Side-chain variants of a minibinder against a DUF2290 protein

The starting design was an 82-residue helical minibinder set against a DUF2290 domain-containing protein from Gammaproteobacteria. All structures and binding effects here were computed, and none was tested experimentally.

Target sequence: MVSQSFNQNIRETISLAEKFGLLFQAGSCVSLVTPPEVKFMSRRAVSYREVYDTIVSFQSFNLMLEDRSFFQFTEVEANSDVRLVYYPNPYQFVEYLSERREILKLLESEEITDIEYEQFTSEADFTSDIPVIRYDLSLNQHCKLYHPAAHFHIGFHAENRWPVDRVLTPKAFFLKTLYSYYQRKWKTQEQNTIDEIENVFDMLYREEIRKNCPLISEMSPKHFDRIEHERLHFR

Starting binder: SEEERRRAWRLAIRAAVALVDEGDYRRAFRIIDRALEDGMTMPELNRELRRAGMTSEEFQSLMSRYIKYRLLKDDYGPEFDR

Modelled complex:
Amino acid sequence: MVSQSFNQNIRETISLAEKFGLLFQAGSCVSLVTPPEVKFMSRRAVSYREVYDTIVSFQSFNLMLEDRSFFQFTEVEANSDVRLVYYPNPYQFVEYLSERREILKLLESEEITDIEYEQFTSEADFTSDIPVIRYDLSLNQHCKLYHPAAHFHIGFHAENRWPVDRVLTPKAFFLKTLYSYYQRKWKTQEQNTIDEIENVFDMLYREEIRKNCPLISEMSPKHFDRIEHERLHFR
Amino acid sequence: SEEERRRAWRLAIRAAVALVDEGDYRRAFRIIDRALEDGMTMPELNRELRRAGMTSEEFQSLMSRYIKYRLLKDDYGPEFDR
Repeated sequence: MVSQSFNQNIRETISLAEKFGLLFQAGSCVSLVTPPEVKFMSRRAVSYREVYDTIVSFQSFNLMLEDRSFFQFTEVEANSDVRLVYYPNPYQFVEYLSERREILKLLESEEITDIEYEQFTSEADFTSDIPVIRYDLSLNQHCKLYHPAAHFHIGFHAENRWPVDRVLTPKAFFLKTLYSYYQRKWKTQEQNTIDEIENVFDMLYREEIRKNCPLISEMSPKHFDRIEHERLHFR
Repeated sequence: SEEERRRAWRLAIRAAVALVDEGDYRRAFRIIDRALEDGMTMPELNRELRRAGMTSEEFQSLMSRYIKYRLLKDDYGPEFDR
């Protein structure tokens, strides 16, 4: 069941993006329900670009940034089943479009077959994408040896799980994404004094983590074994 | 100037690729950090990495490692290089 605090956190995240001039378009201000057509397209092995286009056509996102990247935030069950996703915009790659035109010329000159054309364009679409970031929390799938309750996936088809020790909120995930993908924008929020340097986004992130992102080991101790802590951050 | 900045980025990214080829991801990622902080975009980074000879598969692998490095803060120890 979706919590009111999760939906409020989404609204605060959209407001934060707007306040700092990052928001192109607000989407759903509540936990996202994915349309069946989007689920169907995502499960078939299609190019990242086709998934991106389908999601945009259904407006199946919570917020879109000025560069037309976007976020999806879903809570199936509070503190137990959460999915937070960042989708970069594939159409920012000029070489991607130019490469497609060159491949089409080869088809038109009969230097490649229709089958080769489809393979080349599919491979070009896939290889030009910047990695998706996905956070998953699933307490019921936890295994202390092989399946961290909370983890990141990095890349559209990535199977590796990078463990996380906290339940993240949409706001925490948004700020972490800014740190990871928007280094220039992150740096613009640096505040210098004679004796110290602070960053507004970092301060907001640390406050959000402390207030709203409980440690799994404290919230649900059976879902975060001590050995899992030893694997975090290469400690 | 913008042309000088682009020229500097191109040289920096060539150096980063050489470091990746040697397995020195830590120094490569610090170069990438500086370029992105200075205003290079992710599409420009992709373009310069490809221009320096990196295949699409190598780019995806490098970017997955780079995003991992960013998500795990600055704890970039020997286990990252394995």

The binder's fourth helix supplied most of the interface. Its I67 and L71 lay on a hydrophobic patch formed by target strand residues I133, F152 and I154, while its Y66 and R70 hydrogen-bonded to a neighboring target helix. The third helix met target Q92, F93, E95, I130 and Y181, and the second touched Q183. Throughout, residues cited with numbers above 82 belong to the target and the rest to the binder.

The first round tried M42V, and predicted affinity fell sharply. The methionine, in the third helix, had rested against target I130 and Y181. The variant could not be placed reliably, but a short, β-branched valine probably lacked the reach to fill that space.

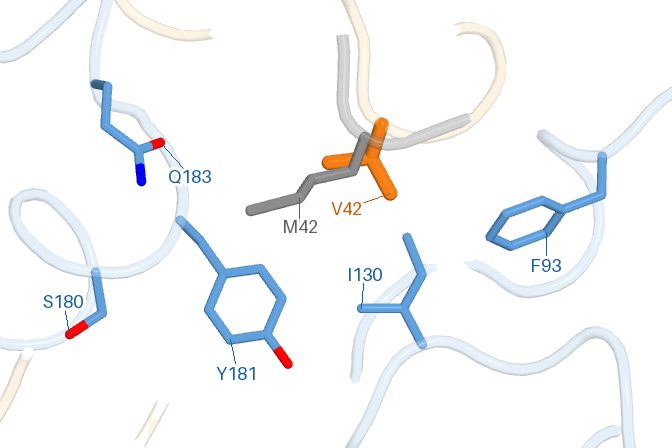
M42V overlaid on the earlier pose near target I130 and Y181, with the old side chain gray, the new one orange and target residues blue. Each close-up shows one of several predicted models, with close polar atoms joined by dashes; the text counts only contacts that most of the models share.

Round two combined I67L, R70E and F80W, and badly underperformed the starting design in silico. I67 had contacted target I133, I154 and Y181, R70 had hydrogen-bonded to the backbone of Y179, and the loop residue F80 had touched F234. The charge reversal was a plausible culprit, though simultaneous edits and an uncertain pose left that open.

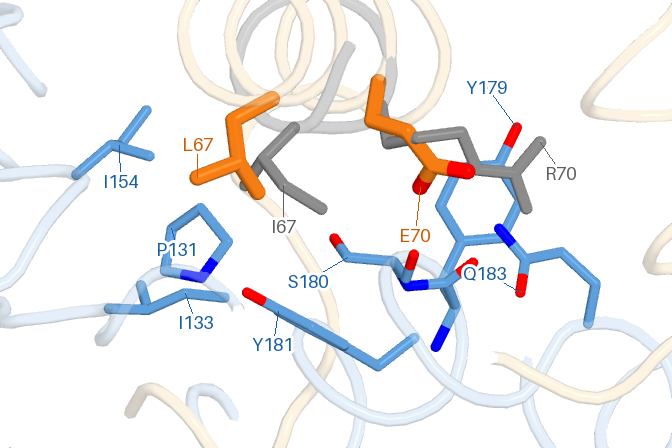
I67L and R70E overlaid on the earlier pose, with target I133, I154, Y179 and Y181.

R70F, alone in round three, made the modelled interaction much weaker and left no trustworthy pose. Besides its backbone hydrogen bond, the arginine had lain along target Y179, S180 and Q183. Phenylalanine offered bulk but no side-chain donor, suggesting that this site depended on arginine's polar tip or flexible shape.

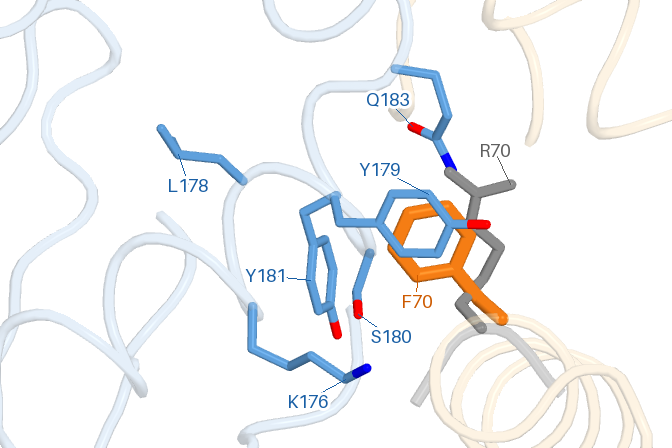
R70F overlaid on the earlier pose, beside target Y179, S180 and Q183.

With R47V and K68A in round four, predicted affinity rose. R47 had leaned on target E95, whereas valine only grazed E95 and E99. K68 had lain against I154, W162 and F234, of which alanine kept W162. Removing a charge from such hydrophobic surroundings may have outweighed the lost packing, although neither edit was tested alone. Both were carried into the new running best.

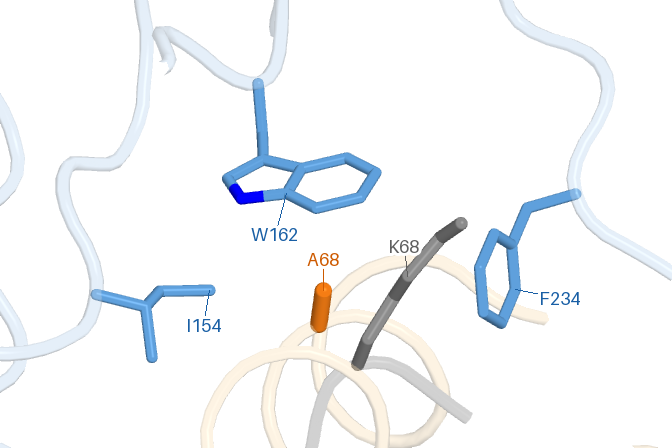
K68A with target I154, W162 and F234.

Round five paired R70H with Y76L and was far inferior by the score. The binder's position became uncertain, so only the old contacts offered clues. Histidine was probably too short to replace arginine's bond to the target Y179 backbone, and leucine may have fitted target L232 less well than the tyrosine had.

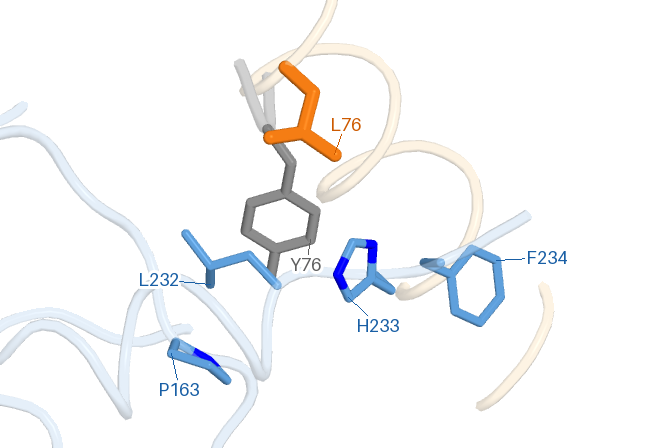
Y76L overlaid on the earlier pose, near target L232, H233 and F234.

In round six, D74L made the modelled interaction much stronger. The aspartate, on the fourth helix, had scarcely reached target Y179. Leucine settled among K176, Y179, W186 and Y205, and its backbone hydrogen-bonded to R206. The binder also shifted, with I67 gaining contact with S180. This largely aromatic pocket presumably suited a nonpolar side chain better than a carboxylate, which is costly to strip of water. The edit was kept.

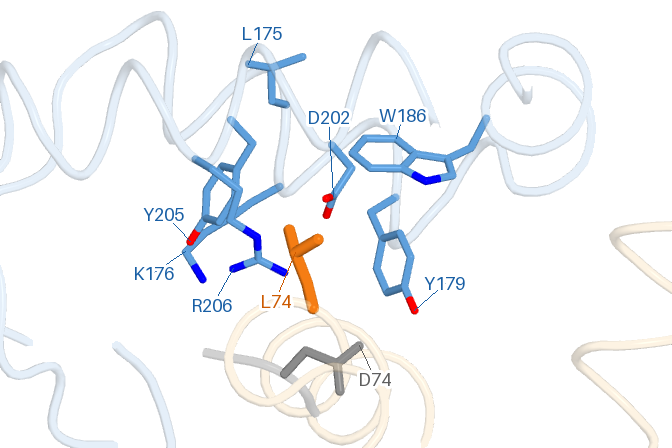
D74L among target K176, Y179, W186 and Y205, with the old binder overlaid on the new pose.

The round seven variant, carrying P43F, F59R and S64A, was predicted to bind more tightly and became the running best. F59 had lacked a steady partner, but arginine formed a salt bridge with target D129. Position 43 kept Q92 and traded F93 for E95, while position 64 exchanged a hydrogen bond to the I154 backbone for packing against that residue. As the pose moved, binder M63 gained D129 and I130, D75 paired with R206, and I67 lost I133. The new charge pairs may have helped, but no single edit could be credited.

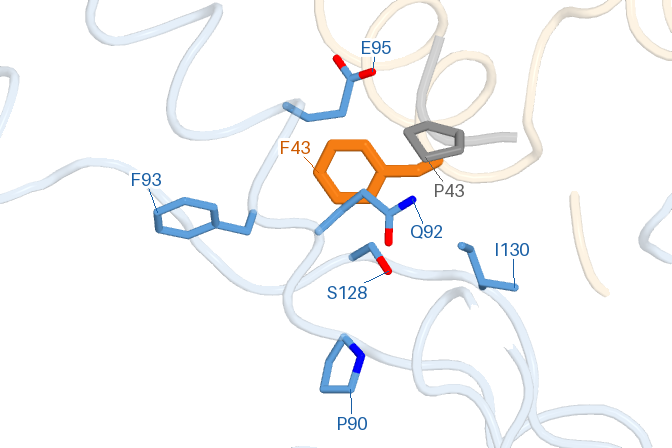
P43F with target Q92, F93 and E95.

Predicted affinity fell with E37T and A64L in round eight. Threonine, in the second helix, stayed against target K187 but lost the hydrogen bond that the E37 backbone had made to R184. Leucine touched I154, as alanine had. Either the lost bond or the extra bulk could have been responsible.

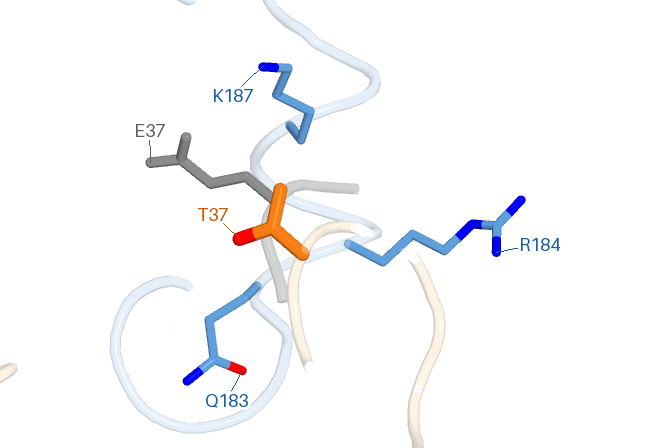
E37T beside target Q183, R184 and K187.

Round nine tried L72K, which left predicted affinity essentially unchanged and was not kept. Both side chains lay against target F234, so lysine's aliphatic stem apparently stood in for leucine.

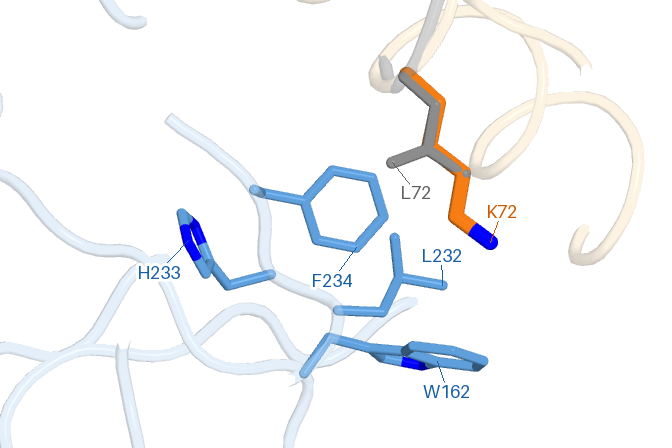
L72K near target W162, H233 and F234.

M63W, in round ten, came out about level by the score. Tryptophan covered the same target residues as methionine, D129, I130 and P131. Elsewhere, contact with target I133 passed from L71 to I67, and binder E37 reached Q183 while E44 approached the like-charged E99. The site seemed to accept a larger ring without rewarding it, and methionine stayed.

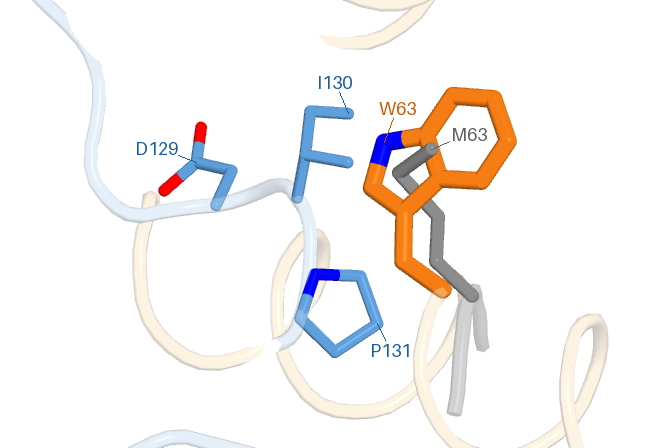
M63W against target D129, I130 and P131.

Round eleven brought M42F, N46R and L74F, and the modelled interaction got weaker. F42 retained target I130 and Y181. R46 replaced a hydrogen bond to D129 with salt bridges to E123 and D129 and a bond to the T127 backbone, but binder S56 lost its own bond to D129. F74 occupied leucine's pocket without the backbone bond to R206, and D75 lost its bond to Y205. The larger side chains may have disturbed more than they added.

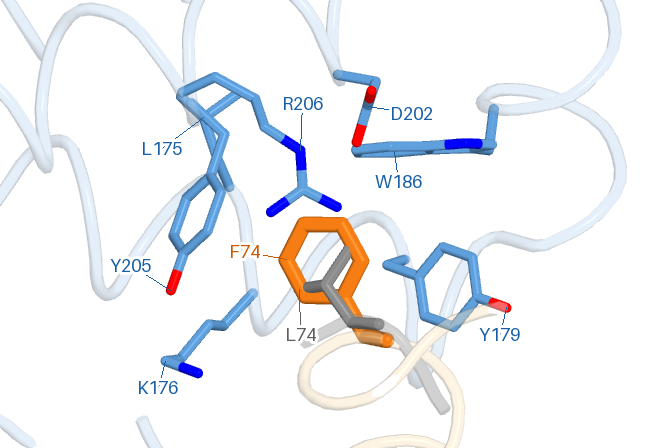
L74F among target K176, Y179, W186 and Y205.

A68L made no appreciable difference in silico in round twelve. Alanine had by then only brushed target I154 and F234, whereas leucine engaged both, along with W162. Binder D75 gained a bond to the R235 backbone but lost its salt bridge to R206, so gains and losses perhaps cancelled. The running best retained alanine.

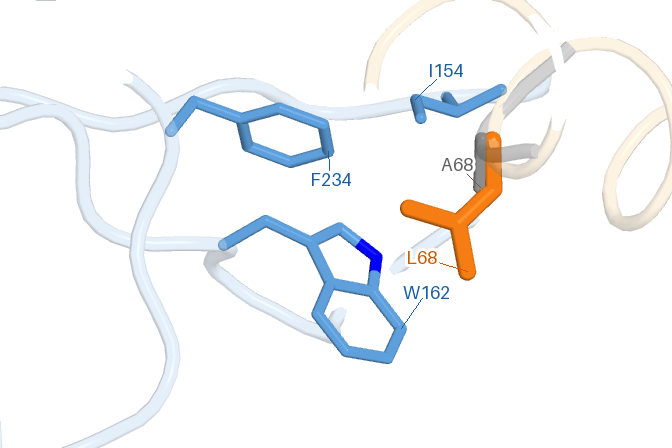
A68L with target I154, W162 and F234.

Round thirteen, with E37G and L74P, was predicted to bind more weakly. Glycine only skimmed target Q183, R184 and K187, without the earlier backbone bond, and proline made no lasting contact in leucine's pocket. The pose shifted, and D75 lost its pairing with R206. Both replacements tend to destabilize helices, which may have compounded these losses.

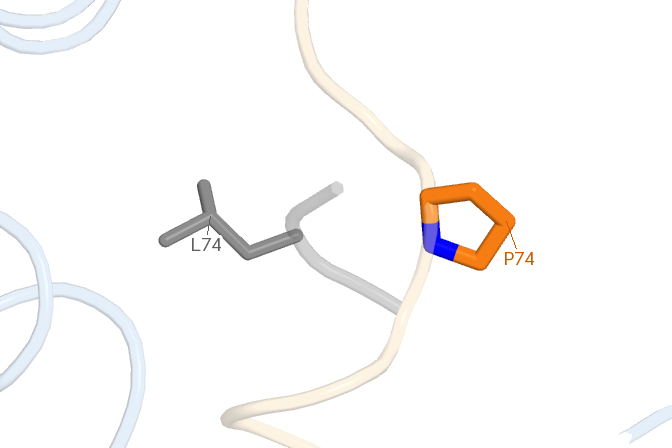
L74P, with the old binder overlaid on the new pose and no target residue near enough to draw.

L36W, L71F and L74Y together sent predicted affinity steeply down in round fourteen. W36 spread onto target S180 and Y181, and its backbone bond moved from R184 to Q183. F71 gained I154 and S180 but left F234. Y74 hydrogen-bonded to D202 while giving up K176 and W186. The binder moved, and Y66 lost its bond to Q183, consistent with the rings being collectively too bulky for the earlier fit.

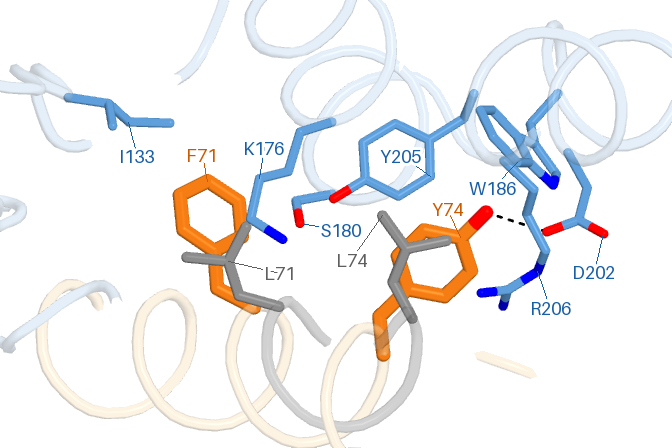
L74Y and L71F with target I133, K176, W186, D202 and Y205.

In round fifteen, L36Y and E37D underperformed the running best by a wide margin in silico. Tyrosine still touched target Q183, but the shorter aspartate hardly reached K187, and both positions lost their backbone bonds to R184. Binder K73 also left Y179, while R50 gained a bond to the D125 backbone. Loosening of the second helix's hold was a likely cause, though the edits could not be separated.

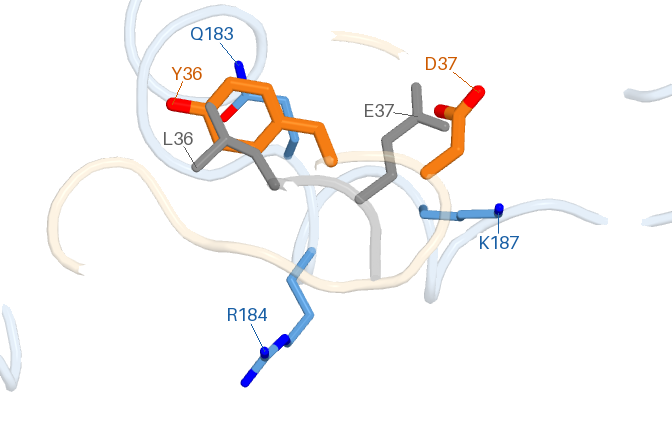
L36Y and E37D beside target Q183, R184 and K187.

The best design overall was that of round seven, which carried P43F, R47V, F59R, S64A, K68A and D74L. Its interface was modelled with confidence, and it was predicted to bind far more tightly than the start.

Final binder: SEEERRRAWRLAIRAAVALVDEGDYRRAFRIIDRALEDGMTMFELNVELRRAGMTSEERQSLMARYIAYRLLKLDYGPEFDR

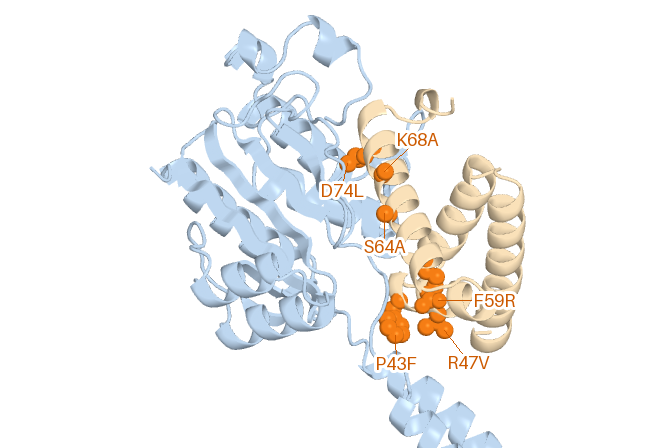
The final complex, with the target pale blue, the binder pale orange and side chains that differ from the start as orange spheres.

Against this target, the predictions favored a helix presenting aliphatic side chains, with I67 and L71 on the hydrophobic strands and, most clearly, leucine at 74 between target K176, Y179, W186 and Y205. Around that core they favored methionine at 42, arginine at 70 for the target Y179 backbone, and L36 and E37 with their backbone bonds to R184. The best model also surrounded target D129 with polar partners, including R59, and paired binder D75 with K176 and R206. Position 63 tolerated tryptophan, 72 tolerated lysine, and 68 accepted alanine or leucine. The predictions argued against replacing R70, shortening M42 to valine or leaving aspartate at 74. Less certainly, since those edits came in groups, they disfavored aromatic rings at 36, 71 and 74, shorter residues at 37, and proline at 74.